# Editing an antibody Fv against a bacterial acyl carrier protein

The starting design was an antibody Fv set against the helices and loops of an acyl carrier protein from a Gemmatimonadales bacterium.

Target: MGDESRISSRVRQLLAQVLDVPPDSIGPGFSADSTGGWTSLNHLMLVSQLESEFEVVFSNQEIGELTSFTAIIEALGRRLDAGT

Starting design: VH: EVQLQESGPSLVKPSQTLSLTCSVTGDSITSDDWSWIRKFPGNKLEYMGYIDFIGETYYHPSLKSRISITRDTSKNQHYLQLSSVTTEDTATYYCANNGGEYWGEGTLVTVSA VL: DIVLTQSPATLSVTPGDSVSLSCRASQSVKIFLHWYQQKSHESPRLLIKYATTLLSGIPSRFSGSGSGTDFTLSINSVETEDFGMYFCQQVASLPKTFGGGTKLEIK

Numbering runs sequentially along each chain, and binder residues are called heavy or light. The structures and all effects on binding were a model's predictions, plausible guesses that were never measured.

Heavy D33 and D52 formed salt bridges with target R12. Heavy E56 hydrogen-bonded to target I7, S8 and S9, heavy I54 rested on target S8, and heavy F53 lay against target P28, F69 and I73. The light chain followed a target loop: light K30 paired with D20, light F32 covered V21 and P22, and light L94 and K96 met D24, the lysine through a salt bridge.

Each trial was built on and compared with the best design so far, the template.

## Trial 1

In heavy Y50V + D52Y + F53A, the first position had grazed target D24, the second had held target S8 and R12, and the third had covered target P28, F69 and I73. Computed binding went down sharply, and no reliable pose emerged. Losing a salt bridge and a hydrophobic contact together was probably too much.

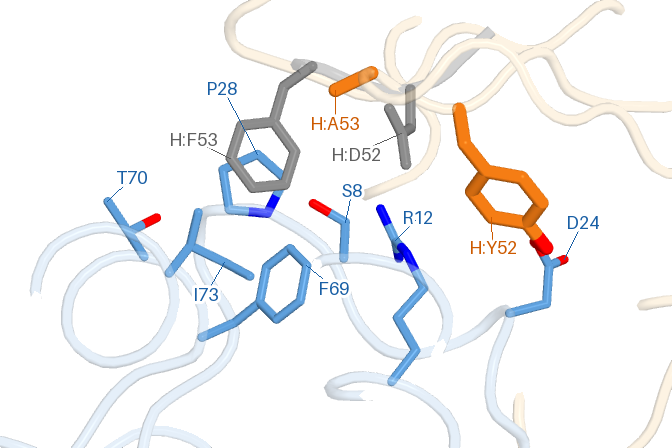
Heavy D52Y + F53A near target S8, R12, P28, F69 and I73, with old side chains gray, new ones orange and target residues blue. Dashes in these pictures mark polar contacts in a single prediction; some don't hold up in repeat predictions, and the text doesn't count them.

## Trial 2

Heavy D52G + heavy E56K + light F32Y replaced both acids that bonded to target S8, along with the ring on target V21 and P22. The variant badly underperformed in silico and could not be placed with confidence. Glycine has no side chain to pair with target R12, and lysine cannot accept hydrogen bonds as glutamate does, so either could have contributed.

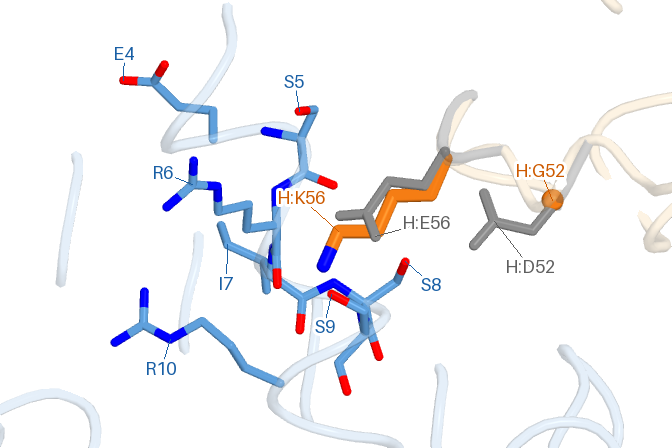
Heavy E56K + D52G laid onto the template's pose, near target R6, I7, S8 and S9.

## Trial 3

Heavy D52Q + light F32I + light L94D altered the partners of target S8 and R12, of V21 and P22, and of D24, respectively. Predicted affinity decreased greatly, with no dependable pose. Glutamine lacks the charge for a salt bridge, isoleucine lacks the flat ring, and the new aspartate may have repelled target D24.

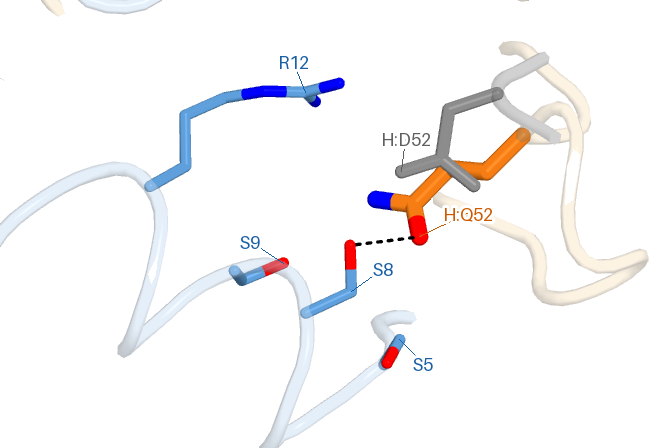
Heavy D52Q beside target S8, S9 and R12.

## Trial 4

Heavy D33F + heavy D52K + heavy E56L + light F32Y changed both partners of target R12, the glutamate at target I7 to S9, and the ring on target V21 and P22. The set was predicted to be severely damaging, and the complex was left undefined. Removing three acids and offering a lysine to an arginine likely spoiled the charge match.

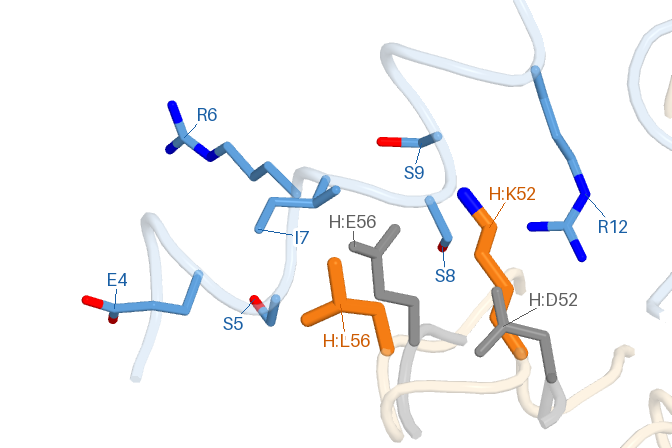
Heavy E56L + D52K overlaid on the template's pose, near target R6, S8, S9 and R12.

## Trial 5

Heavy N98E changed a CDR-H3 asparagine that only brushed target D24. Computed binding fell steeply, and no trustworthy pose remained. So faint a contact hardly explained this, though an extra acid near target D24 may have been unfavorable in these particular surroundings.

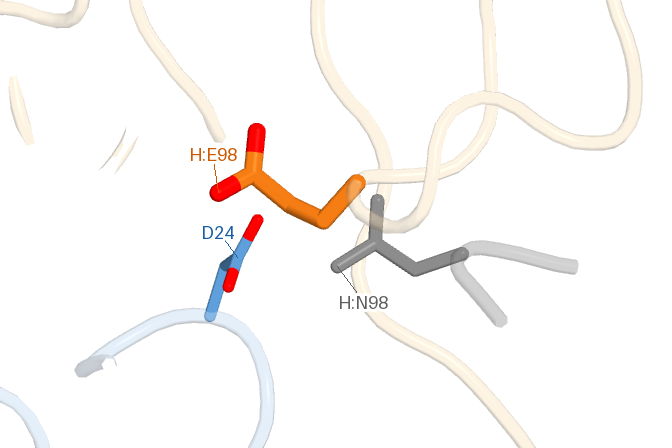
Heavy N98E next to target D24.

## Trial 6

Heavy D33F + heavy E56Q + light Y50V replaced a partner of target R12, the glutamate bonded to target I7 through S9, and a tyrosine skimming target S25. This variant underperformed by a wide margin in silico, without a settled pose. Glutamine keeps glutamate's shape, so charge may have mattered, but the other edits could equally have been responsible. The starting design remained the template.

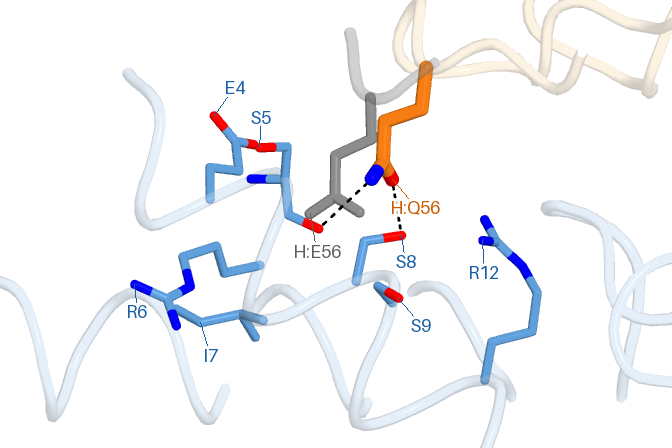
Heavy E56Q near target R6, I7, S8 and S9.

## Trial 7

Heavy I54V + light F32W + light L55E involved a residue resting on target S8, the ring over target V21 and P22, and a leucine without lasting target contact. Predicted affinity increased, and all three edits entered the template. The tryptophan covered the same two residues, while the valine only grazed target S8 and heavy D52 stopped packing against target R12. A broader ring may have suited the nonpolar loop surface, although no edit was isolated.

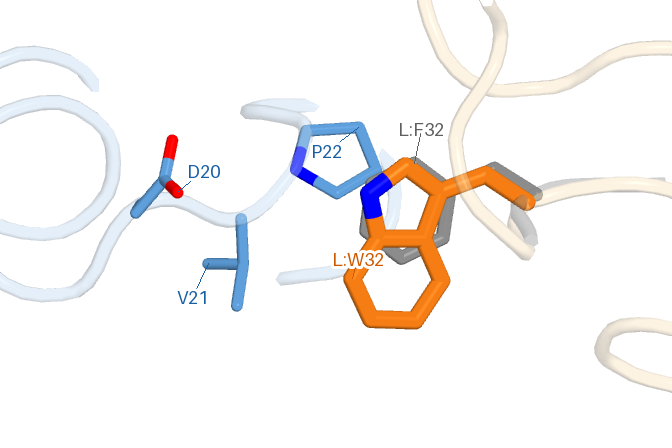
Light F32W over target D20, V21 and P22.

## Trial 8

Heavy E56W replaced the glutamate that lay against target R6 and S8 and hydrogen-bonded to the backbone of target I7, S8 and S9. This single edit was predicted to be highly damaging and gave no reliable pose. Backbone amides at the start of a helix generally welcome a carboxylate, which a bulky indole cannot imitate.

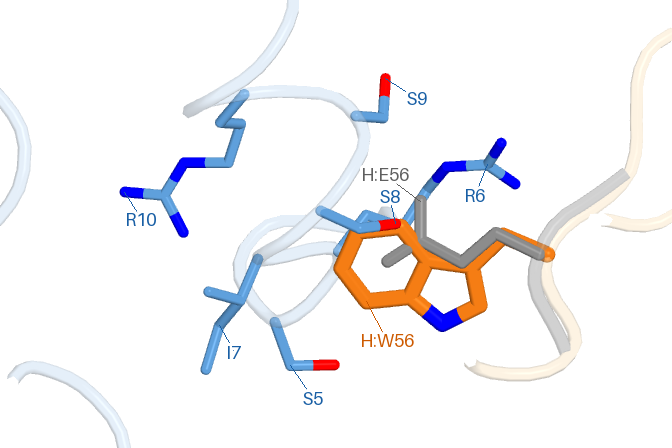
Heavy E56W laid onto the template's pose, beside target R6, I7, S8 and S9.

## Trial 9

Heavy G99K put a side chain on a CDR-H3 position that had made no steady contact with the target. Computed binding went up, and the edit was kept. The lysine packed against target S25. That added surface probably helped, and positive charge may have suited nearby target D24, though no salt bridge appeared.

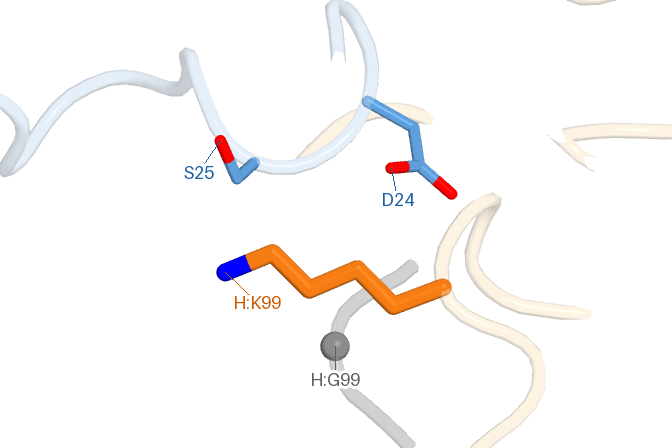
Heavy G99K near target D24 and S25.

## Trial 10

Heavy E56W was tried on the template now carrying heavy K99, where the glutamate still bonded to target I7, S8 and S9. Predicted affinity again decreased sharply, with no convincing pose. The added contact at target S25 apparently could not make up for those hydrogen bonds.

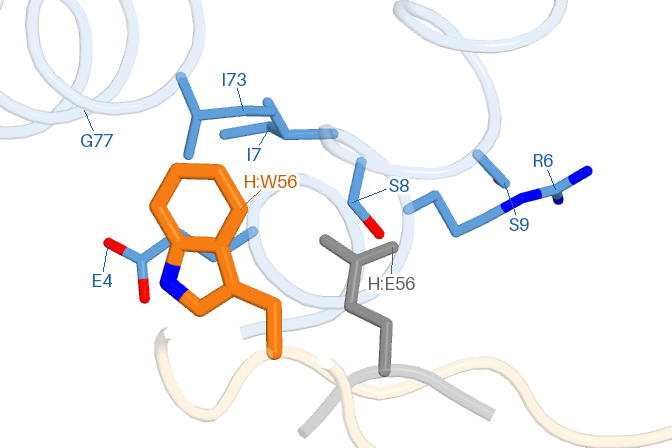
Heavy E56W near target R6, I7, S8 and S9.

## Trial 11

Light I31S changed a CDR-L1 isoleucine that had no persistent contact with the target. The variant outperformed the template in silico and replaced it. The serine made no steady contact either, so the interface offered no direct explanation. A smaller, polar residue might have helped settle the loop carrying light K30 and W32.

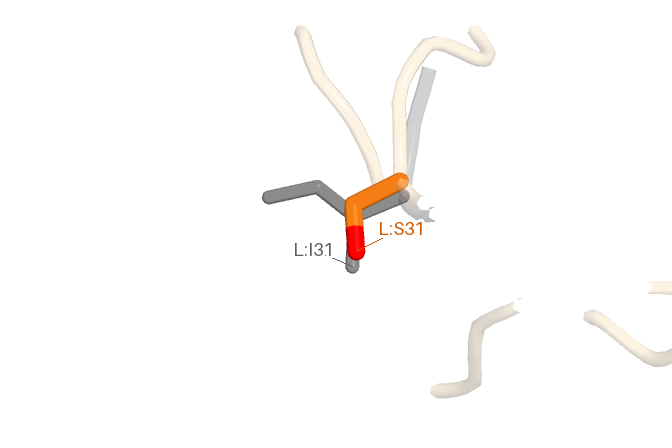
Light I31S, with no target residue close enough to be drawn.

## Trial 12

Next came heavy S31G + heavy Y59V + heavy N98E + light Y50T. Heavy S31 had grazed target P28, heavy Y59 had no steady contact, and heavy N98 had brushed target D24. Light Y50 by now packed against target P22 and D24 and hydrogen-bonded to the latter.

The combination was predicted to be advantageous and became the template. The threonine kept only target P22, and the other three positions touched the target as little as before. Heavy E56 gained a hydrogen bond to target S9 but stopped packing on target S8. The contacts did not single out a cause. Heavy N98E, so costly in trial 5, was accommodated here, perhaps because heavy K99 now offset its charge.

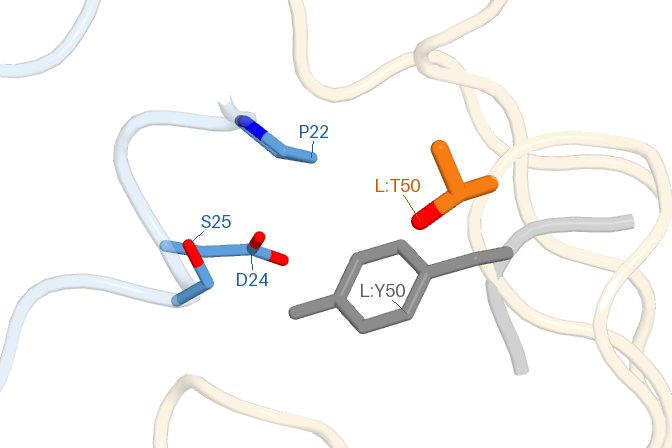
Light Y50T beside target P22, D24 and S25.

## Trial 13

Heavy E98N + heavy K99G + light T50Y + light E55L restored four starting residues. The outgoing side chains had, in order, skimmed target D24, packed on target S25, packed on target P22 and made no steady contact. Computed binding went down. The tyrosine recovered its hydrogen bond to target D24, but the target S25 contact disappeared. Heavy E56 also lost a salt bridge it had acquired with target R6, while packing on target S8 again. Given trial 9, removing the lysine probably contributed.

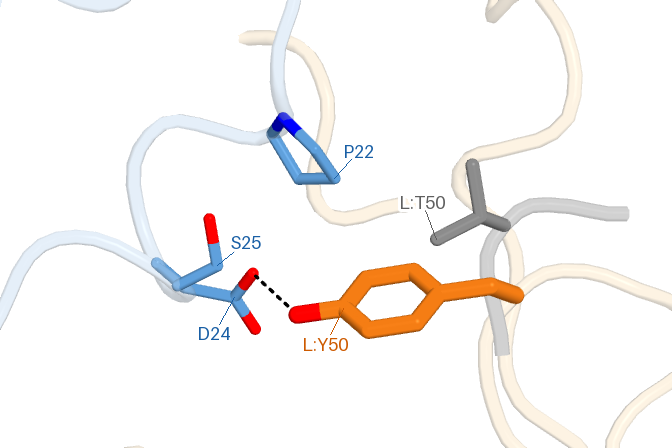
Light T50Y near target P22, D24 and S25.

## Trial 14

Heavy D32N + heavy D33G + heavy Y50F + light V91A changed a faint contact with target P28, a salt bridge and a hydrogen bond to target R12, and a valine against target D24. A large decrease in predicted affinity followed, and the pose became uncertain. Stripping both a carboxylate and a hydroxyl from around target R12 seemed the likeliest cause.

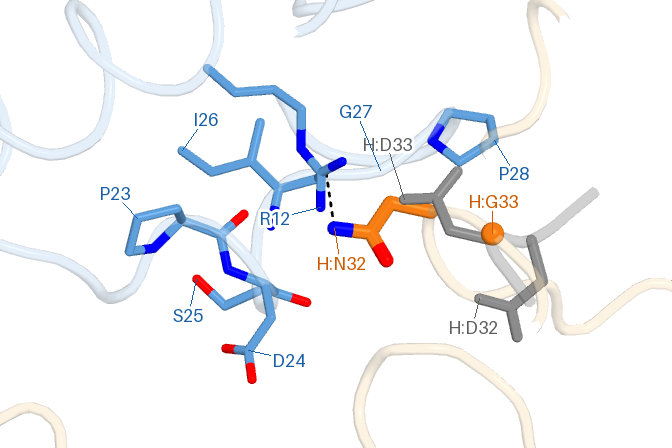
Heavy D32N + D33G near target R12, I26, G27 and P28.

## Trial 15

In heavy T30S + heavy Y50N + heavy V54P + light W32F, the heavy residues had grazed target P28, hydrogen-bonded to target R12 and brushed target S8, respectively. The tryptophan by this stage spanned target A16 and D20 through P23.

The variant underperformed in silico. The phenylalanine no longer reached target A16 or P23, and neither the serine nor the asparagine held a steady contact. New packing by the proline on target S8, heavy F53 on target G27 and heavy E98 on target D24 apparently did not offset the smaller ring and lost hydrogen bond.

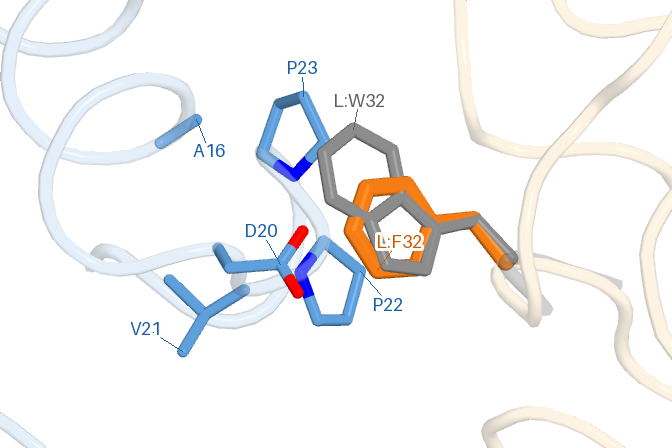
Light W32F against target A16, D20, V21, P22 and P23.

## Trial 16

Heavy K99P + light W32Y + light V91T + light S93K replaced the lysine on target S25, the tryptophan across target A16 and D20 to P23, the valine on target D24, and a serine without steady contact. Computed binding dropped heavily, leaving no credible pose. Proline may have distorted CDR-H3, and tyrosine offers less surface than tryptophan, but their effects could not be separated.

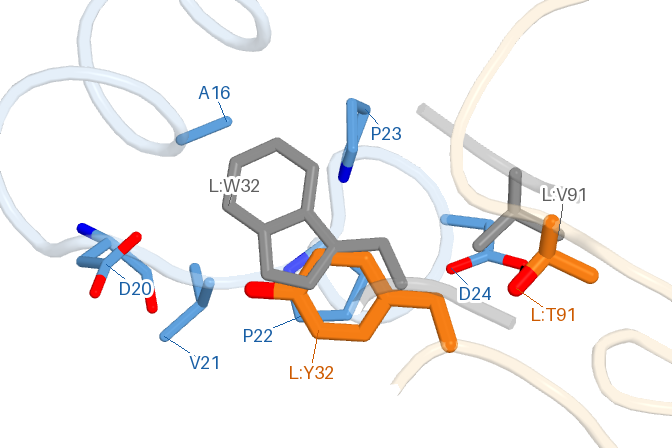
Light W32Y + V91T near target A16 and D20 through D24.

## Trial 17

Heavy E56D shortened the acid that formed a salt bridge with target R6 and hydrogen bonds with target S8 and S9. Predicted affinity decreased. The aspartate kept a hydrogen bond to target S8 and packed on target S5, but lost the salt bridge, the backbone bonds and the bond to target S9. Heavy T57 also lost its backbone hydrogen bond to target R6, while heavy F53 picked up target G27. With charge unchanged, reach was the likely problem.

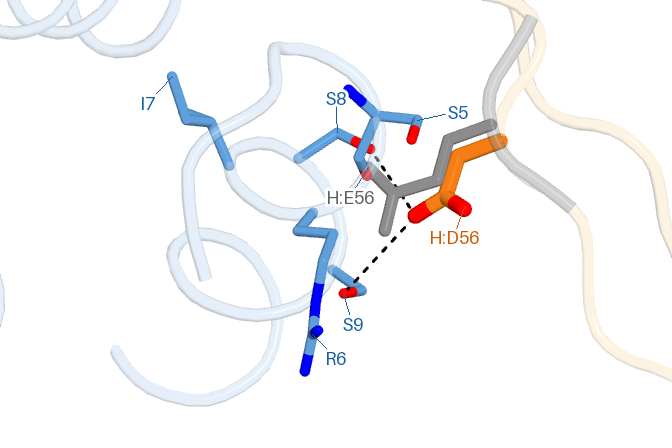
Heavy E56D beside target S5, R6, S8 and S9.

## Trial 18

Heavy D33N + heavy D52T + light K30R changed both aspartates paired with target R12 and the lysine paired with target D20. The edits were predicted to be strongly damaging. The arginine kept the bridge to target D20, but the asparagine bonded to the backbone of target I26 and the threonine merely grazed target S8. Heavy E98 took up a salt bridge with target R12, while heavy E56 lost its bridge to target R6. One substitute acid apparently could not replace the original pair.

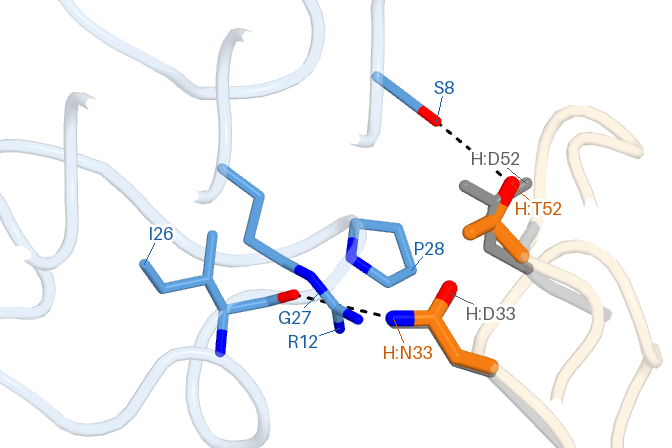
Heavy D33N + D52T near target S8, R12 and I26.

## The best design and what the target wants

The template from trial 12 was the best overall. It carried heavy S31G + I54V + Y59V + N98E + G99K and light I31S + F32W + Y50T + L55E, and far outperformed the start in silico, with a confidently modelled interface.

Final design: VH: EVQLQESGPSLVKPSQTLSLTCSVTGDSITGDDWSWIRKFPGNKLEYMGYIDFVGETYVHPSLKSRISITRDTSKNQHYLQLSSVTTEDTATYYCANEKGEYWGEGTLVTVSA VL: DIVLTQSPATLSVTPGDSVSLSCRASQSVKSWLHWYQQKSHESPRLLIKTATTLESGIPSRFSGSGSGTDFTLSINSVETEDFGMYFCQQVASLPKTFGGGTKLEIK

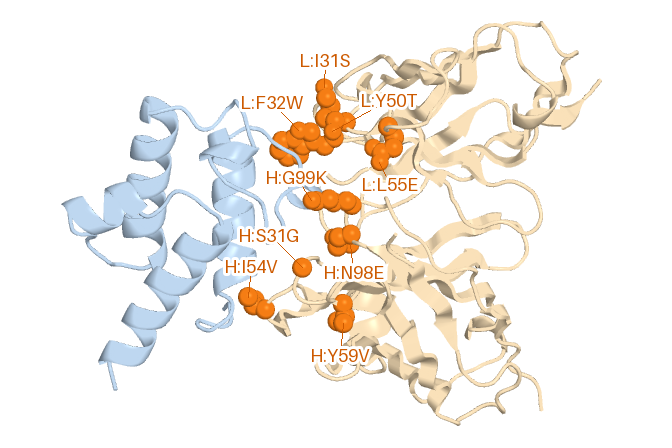
The whole final complex, with the target pale blue, the binder pale orange and side chains differing from the start as orange spheres.

The predictions favored acids facing the target's arginines. Heavy D33 and D52, supported by the hydroxyl of heavy Y50, held target R12. Every variant lacking either aspartate fared far worse in silico, although always alongside other edits. Heavy position 56 needed both glutamate's charge and, it seemed, its length to engage target R6, S8 and S9.

Along the target loop, the predictions favored lysines at light 30 for D20, light 96 for D24 and heavy 99 for S25, with light H34 and V91 also meeting target D24. Aromatic rings served the nonpolar patches: tryptophan at light 32 over target A16 and D20 to P23, and phenylalanine at heavy 53 on target P28, F69 and I73, though neither was tested alone. Serine was preferred to isoleucine at light 31, despite making no steady contact.

The changes to avoid, by these predictions, were neutralizing or reversing the acids around target R12, shortening heavy E56 or making it bulky, shrinking light W32, and adding an acid near target D24 without regard to its neighbors.